Biochemist: How does a small helical protein hold on to a surface that mixes greasy side chains, charges and exposed loop backbone? That is the problem at this site on dCTP deaminase.

The target sequence is: MALSDRDIIRAINKREIAIEPFNLENLTPNGYDLTVKEIKIGERTGEEAVEKTRIPKSEWFVISTQEVIKLGLDYAGEIWIRSTYARRGVFGSFGVVDAGFEGELTLPFFNSHSPLELKKGDKIVQVVFKKLDSTAFSSYKEKSGKFMHQRGITLD

The starting 69-residue minibinder is: HKKLSKEELYRRLQRQMNQAFLQAFDQILKEHEDDGDDDDDDEELDKQLDALNKEFRQMFRELRQLMNQ

Modelled complex:
Amino acid sequence: MALSDRDIIRAINKREIAIEPFNLENLTPNGYDLTVKEIKIGERTGEEAVEKTRIPKSEWFVISTQEVIKLGLDYAGEIWIRSTYARRGVFGSFGVVDAGFEGELTLPFFNSHSPLELKKGDKIVQVVFKKLDSTAFSSYKEKSGKFMHQRGITLD
Amino acid sequence: HKKLSKEELYRRLQRQMNQAFLQAFDQILKEHEDDGDDDDDDEELDKQLDALNKEFRQMFRELRQLMNQ
Repeated sequence: MALSDRDIIRAINKREIAIEPFNLENLTPNGYDLTVKEIKIGERTGEEAVEKTRIPKSEWFVISTQEVIKLGLDYAGEIWIRSTYARRGVFGSFGVVDAGFEGELTLPFFNSHSPLELKKGDKIVQVVFKKLDSTAFSSYKEKSGKFMHQRGITLD
Repeated sequence: HKKLSKEELYRRLQRQMNQAFLQAFDQILKEHEDDGDDDDDDEELDKQLDALNKEFRQMFRELRQLMNQ
């Protein structure tokens, strides 16, 4: 069902999934930590978080991930906020990463409790990979291809 | 002639180490398969993969400590 760290490495080596760049330090027992690339707060244009970005209390923000995720048609992904941020009252509203997806992720959050400092490279979510019982239809790959090679923050 | 910053050298080393890890992991799996033994004995494979994982994670910790000095 869910891939362990060993399963993730094996799937990468077989080119059934990809995490680019791969960093062993981001690999957890049953998932992979994804890192911040760009941050957009409210109506502001997203930009690379080279230095700390302060996100006010009661503010929506969106990030793009540094990692490009590629899923073969036998895999899906689920995105979970890391407990460090959940305990601080950061909420995420994440979708499933569909089989056949390729691209960086755009992930929306709400910072409910106290000011948050965030920067490029911070680990903010974990992806859990799941092997599908059957190969997804190629039509899902074609549909996911509409956002194939997604880079940066995409809100359309 | 551009001189590599400390941070750029670190990133290059990280990429090389991560590639080496993936390659070593794959090689261990191939050698287990190529031994011609019954593949039901996973104990030795598990030990080798665990040792590889621990060794590389320790090397990353040491590199990070050096970069912070």

Structural biologist: All structures and binding outcomes here are computed, not measured. The target offers helical R6, I9, R10, I12, N13, L24 and E25, plus loop residues F22, N23 and L27. The binder meets them with two helices. Edits always refer to the binder, and each design is compared with the parent, the best so far.

Biochemist: Would F25Y+R57F+F60Y be a step backward?

Structural biologist: Yes, predicted binding worsens sharply, and no reliable pose emerges. In the parent, binder F25 rests on target R6 and I9, F60 covers target L24 and E25, and R57 hydrogen-bonds to the backbone of target L24 and L27. Phenylalanine's side chain cannot donate those bonds, a plausible cause.

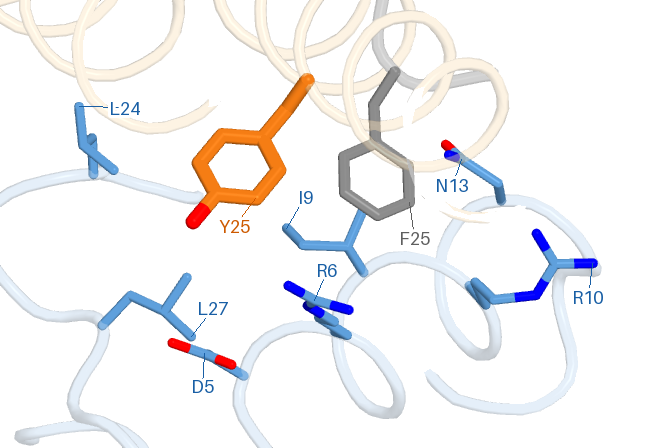
F25Y near target R6, I9 and R10, with the old side chain gray, the new one orange and target residues blue. Each close-up shows one of several predicted models, with close polar atoms joined by dashes; the description keeps to bonds found in a majority of the models.

Biochemist: Verdict on R57Y+F60M+R64V?

Structural biologist: Strongly detrimental in the prediction, with no dependable placement. Tyrosine probably cannot reproduce arginine's backbone bonds, and valine cannot keep the salt bridge from binder R64 to target E25.

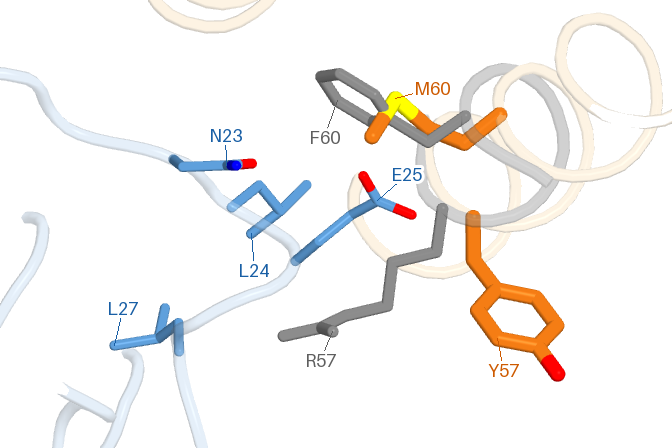
R57Y+F60M, overlaid on the parent's pose, near target L24, E25 and L27.

Biochemist: Should I expect Y10P+D26L+F60A to boost binding?

Structural biologist: No, expect a steep decline, with the pose uncertain. Alanine offers little cover for target L24, and leucine replaces a polar neighbour of target N13. Binder Y10 only grazes target E25, but proline there may disrupt the first helix.

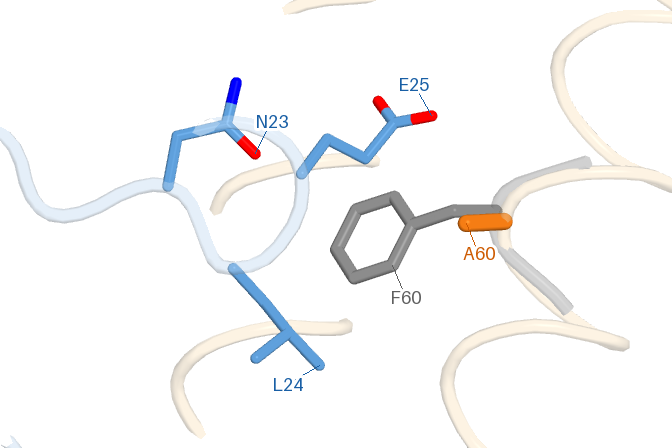
F60A, overlaid on the parent's pose, near target N23, L24 and E25.

Biochemist: Would Y10K+N18S+F21W hurt the binder's grip?

Structural biologist: Yes, the modelled grip weakens greatly, leaving no trustworthy pose. Binder N18 hydrogen-bonds to the backbone of target F22 and L24, which serine may be too short to reach. Tryptophan may also be too bulky where binder F21 fits against target I9 and L24.

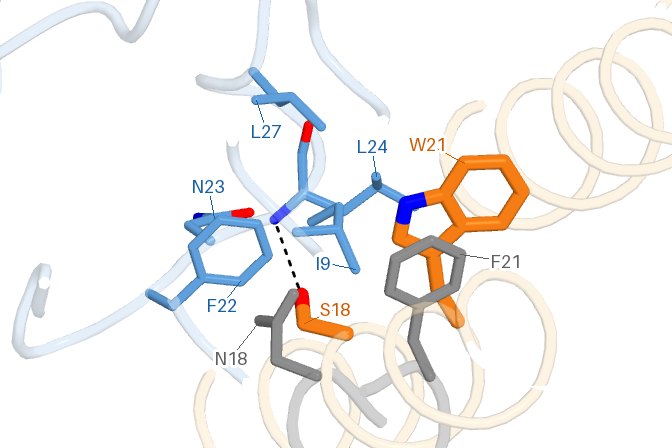
N18S+F21W near target I9, F22, N23 and L24.

Biochemist: Would F56W+R57I+F60L be a gain or a loss?

Structural biologist: A large predicted loss, without a credible complex. Binder F56 only brushes target L24, whereas R57 both lies against it and bonds to its backbone. Isoleucine could provide only the nonpolar part of that.

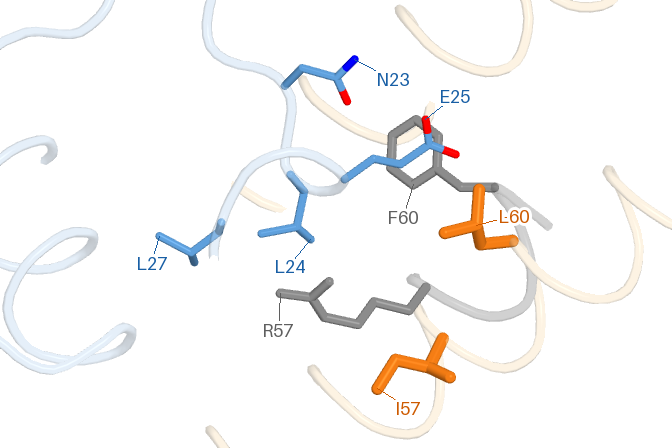
R57I+F60L near target L24, E25 and L27.

Biochemist: Would ordering D50N+F60L+R61K give me a better binder?

Structural biologist: Yes, a better one by prediction, and it becomes the parent. Binder N50 hydrogen-bonds to target R6, where aspartate had no stable contact. L60 still covers target L24 and E25, K61 grazes that glutamate, and R64 now packs against it besides forming the salt bridge. The smaller leucine may let R64 settle closer, but no edit is isolated.

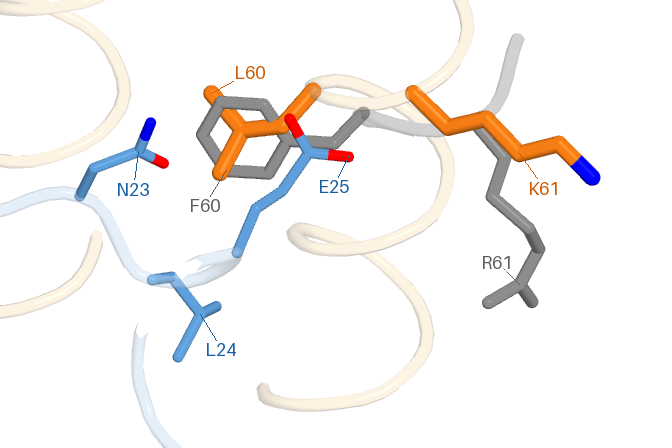
F60L+R61K near target N23, L24 and E25.

Biochemist: Would N18Q+L22Y+N50D set this binder back?

Structural biologist: Yes, a long way in the prediction, and the pose becomes unreliable. Binder L22 nestles against target I12 and F22, where tyrosine may not fit. Glutamine lengthens the amide that bonds to the target backbone, and position 50 reverts to the residue that made no lasting contact.

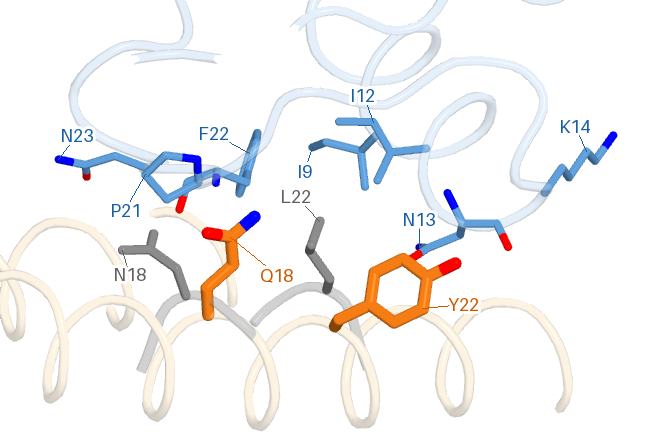
N18Q+L22Y, overlaid on the parent's pose, near target I12, N13, F22 and N23.

Biochemist: What is the verdict on H32Y+E43A+N68A?

Structural biologist: Neutral, as computed, so the parent stays. None of these positions touches the target consistently, before or after. Binder R64 loses its packing against target E25, apparently at little cost.

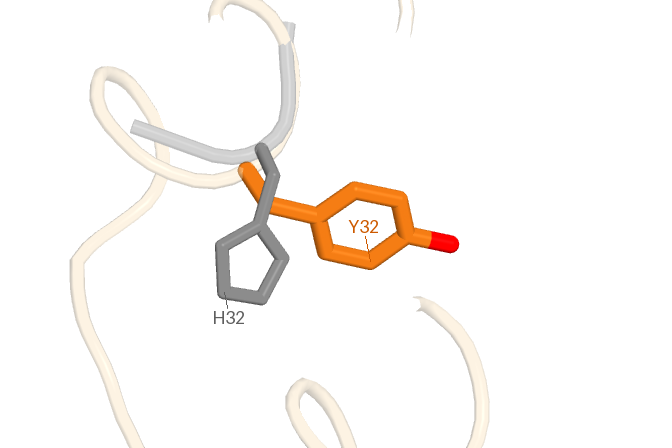
H32Y, with no target residue close enough to draw.

Biochemist: Is L49M+L60F+R64L likely to boost binding?

Structural biologist: No, expect a large decline. Binder M49 makes fuller contact with target R6, and F60 still covers target L24 and E25. L64, however, loses both the packing and the salt bridge with target E25, which suggests that this glutamate needs a positive partner.

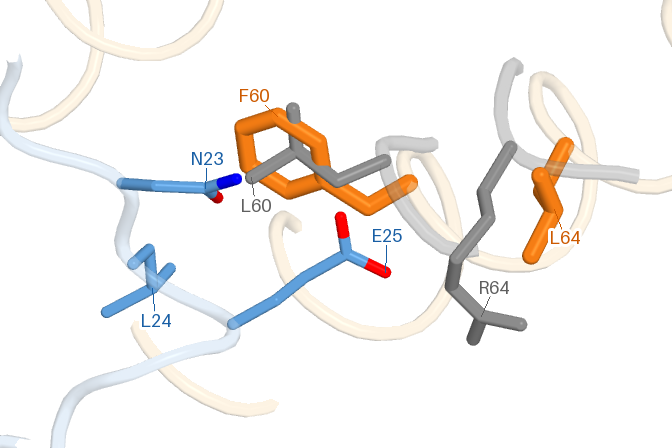
L60F+R64L near target N23, L24 and E25.

Biochemist: Would L29M+L49Q+L60K hurt the grip?

Structural biologist: Yes, predicted binding weakens. Binder Q49 gains a hydrogen bond to target R6, but M29 only skims target R10, where leucine packed. K60 keeps the contacts with target L24 and E25, while R64 stops packing on the latter. A charge beside target L24 may suit it less than leucine does.

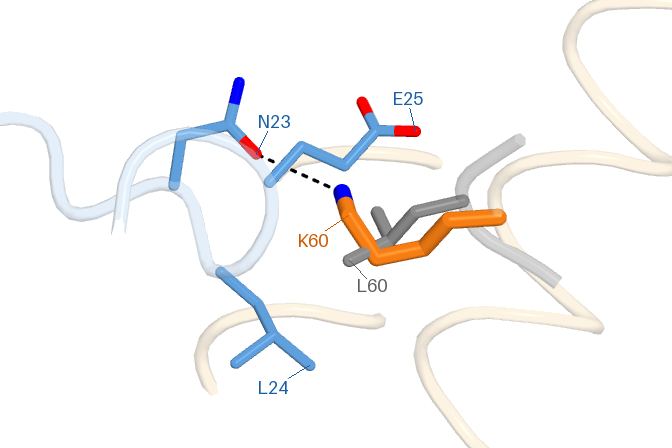
L60K near target N23, L24 and E25.

Biochemist: Is D26H+D46E+L60N a gain or a loss?

Structural biologist: A heavy computed loss, with no convincing pose. Glutamate keeps the charge of binder D46 but may misalign its salt bridge with target R6. Histidine adds bulk beside target N13, and asparagine is probably poor cover for target L24.

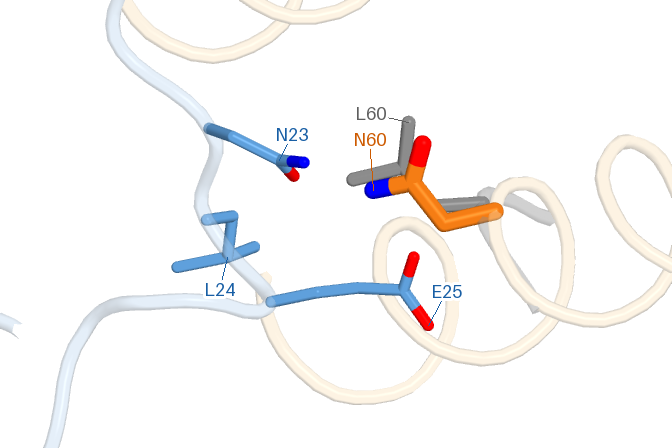
L60N, overlaid on the parent's pose, near target N23, L24 and E25.

Biochemist: Would I get a better binder by ordering N18R+L22M+R57K?

Structural biologist: No, a far worse one is predicted, and its placement is uncertain. Both side chains that bond to the target backbone change. Arginine is much longer than asparagine, and lysine lacks the broad guanidinium group that may let binder R57 span target L24 and L27.

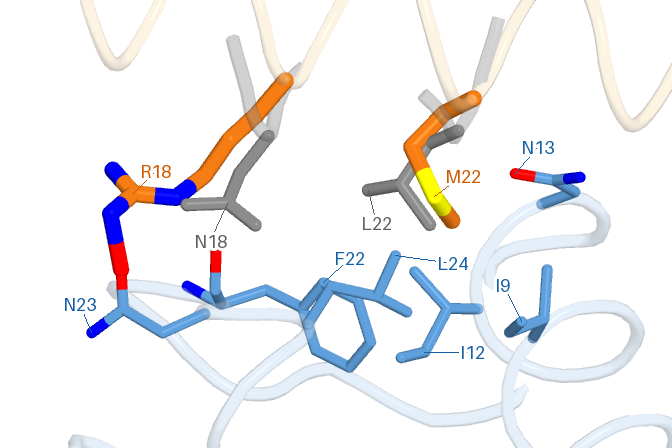
N18R+L22M near target I12, F22, N23 and L24.

Biochemist: Would L22H+D26E+L60I be a step backward?

Structural biologist: Yes, a big one in the model, though most contacts survive. Binder H22 still meets target I12 and F22 and hydrogen-bonds to target N13, I60 keeps leucine's partners, and Q14 gains a bond to target N23. Binder E26 loosens from target N13, and R64 loses its packing. Burying a polar ring may be costly, but the contacts hardly explain so large a drop.

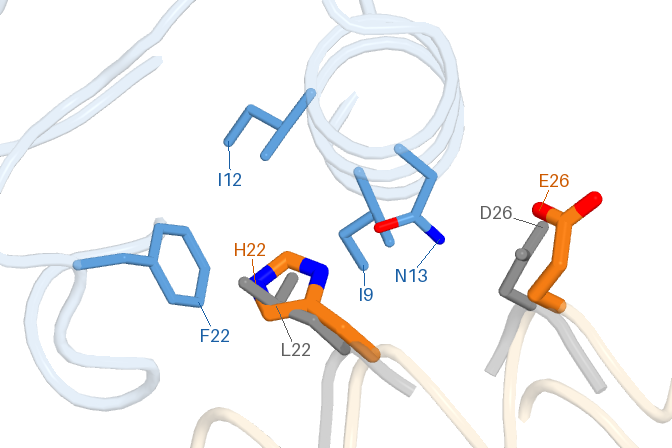
L22H+D26E near target I9, I12, N13 and F22.

Biochemist: Your verdict on K2P+D41L+L66E?

Structural biologist: Very detrimental by prediction, with no reliable pose. None of these residues holds the target in the parent, so contacts don't explain it. The binder's own fold may be disturbed.

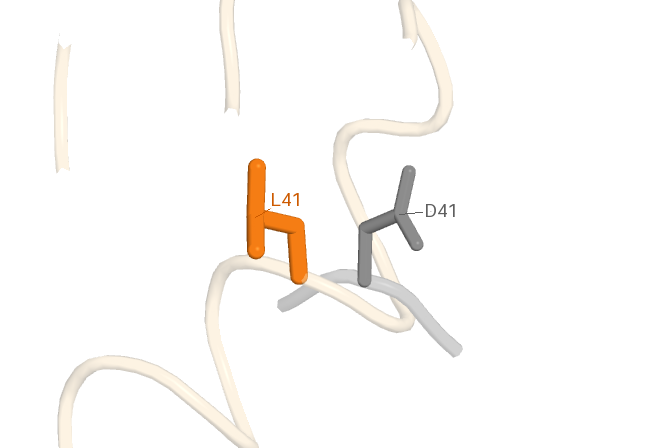
D41L, overlaid on the parent's pose, with no target residue close enough to draw.

Biochemist: Should I expect a boost from F21W+D26F+R64K?

Structural biologist: No, expect a sharp decline. Binder F26 spreads over target I9, I12 and N13, but W21 leaves target I9 and only grazes target L24. K64 keeps the salt bridge without the packing. The pose shifts: binder L22 trades target I12 and N13 for L24, and binder F25 leaves target R6. The added bulk seems to push the helix out of register.

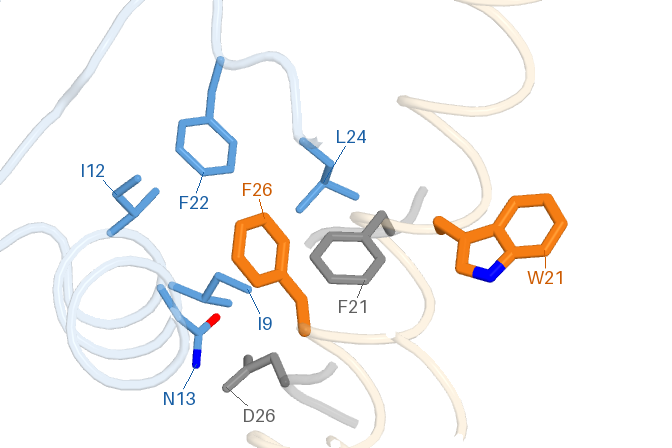
F21W+D26F near target I9, I12, N13, F22 and L24.

Biochemist: Would the R15Y+L22E+R57K variant hurt the grip?

Structural biologist: Yes, severely in the prediction, and no pose is dependable. Binder R15 only brushes target P21, so the other edits are likelier causes. Glutamate brings a charge to the hydrophobic patch of target I12 and F22, and lysine again replaces the backbone-binding arginine.

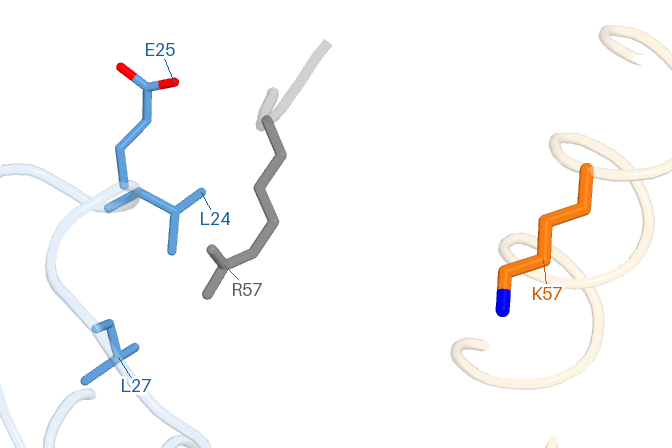
R57K, overlaid on the parent's pose, near target L24, E25 and L27.

Biochemist: Gain or loss for R15D+N18Q+L29V?

Structural biologist: A large modelled loss. Binder Q18 bonds to the backbone of target F22 and L24, but D15 loses touch and V29 scarcely reaches target R10. Binder E33 gains a salt bridge to target K14 and F56 packs on target L24, yet binder L22, N50 and R57 each lose a contact. The longer amide may keep its bonds at its neighbours' expense.

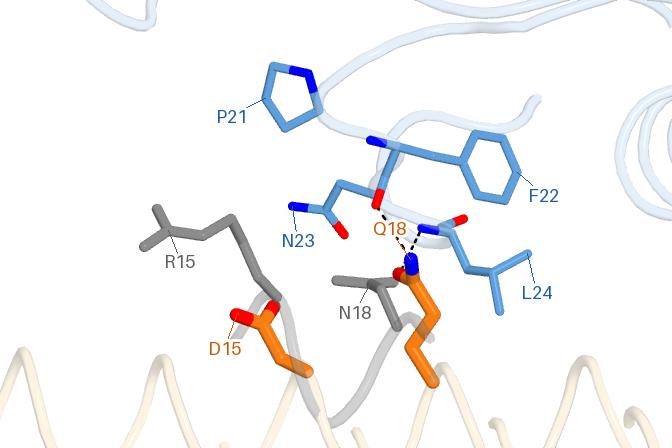
R15D+N18Q near target P21, F22, N23 and L24.

Biochemist: Would ordering R15Y+F25Y+N50M give me a better binder than I have now?

Structural biologist: No, a predicted equivalent, so the parent stays. Binder Y15 grazes target E20 and P21, Y25 keeps target I9 but releases R6, and M50 gives up its hydrogen bond to that arginine. That bond looks dispensable here, and both tyrosines seem tolerated.

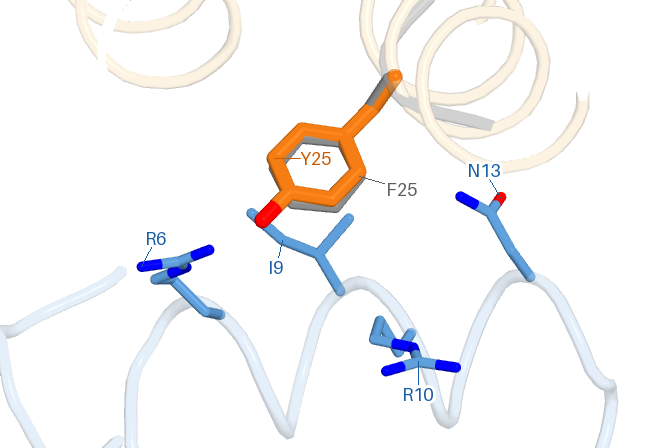
F25Y near target R6, I9, R10 and N13.

Biochemist: Would L29D+L45H+K47R be a step backward?

Structural biologist: No, a predicted step forward, and it becomes the parent. Binder D29 forms a salt bridge with target R10, where leucine only packed, and binder F25 now rests on that arginine too. H45 just reaches it, while R47 makes no lasting contact. Charge pairing is the likeliest reason, though the edits are not separated.

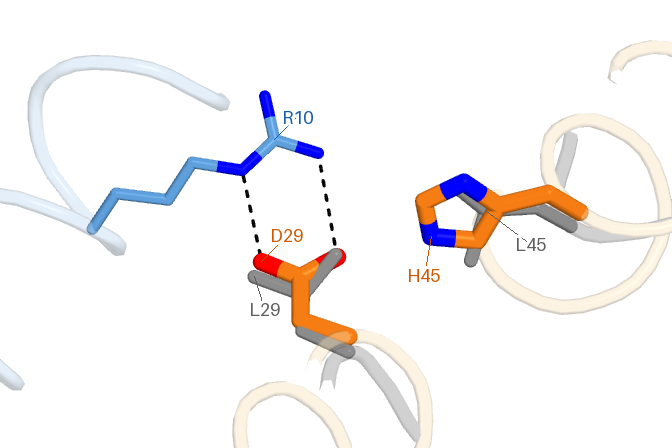
L29D+L45H near target R10.

Biochemist: Which design is best overall?

Structural biologist: That one, combining D50N+F60L+R61K with L29D+L45H+K47R. It has a confidently modelled interface and is predicted to bind far better than the start.

Its sequence is: HKKLSKEELYRRLQRQMNQAFLQAFDQIDKEHEDDGDDDDDDEEHDRQLNALNKEFRQMLKELRQLMNQ

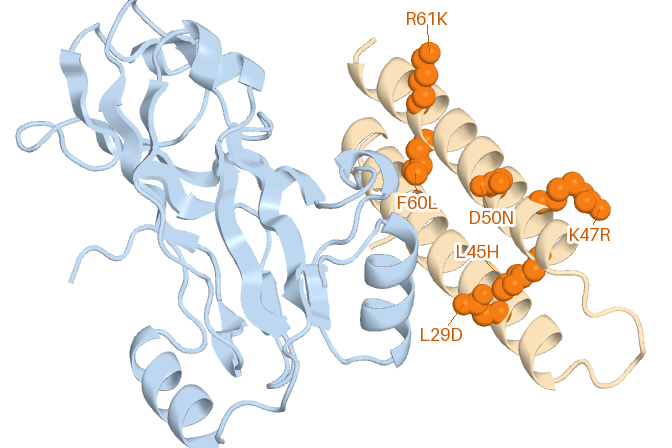
The whole final complex, with the target pale blue, the binder pale orange and side chains that differ from the start as orange spheres.

Biochemist: So what does this target want from a binder?

Structural biologist: The predictions favor a closely fitted hydrophobic centre with polar anchors around it. In the centre, that means binder F21 against target I9 and L24, binder L22 against target I12 and F22, an aromatic ring at 25 over target I9, and leucine at 60 over target L24 and E25.

Around it, they favor binder N18 and R57 bonding to the target backbone, and a small polar residue, D26, beside target N13. Charges are best answered with their opposites: binder D46 for target R6, D29 for target R10 and R64 for target E25. Binder N50 adds a bond that seems optional.

They argue against extra bulk at 21 and 26, polar or charged residues at 22 and 60, and replacing N18, R57 or R64, even with close relatives. Every such edit came with others, so these cautions are inferences. New contacts alone do not ensure better predicted binding, and even edits away from the interface can undo it.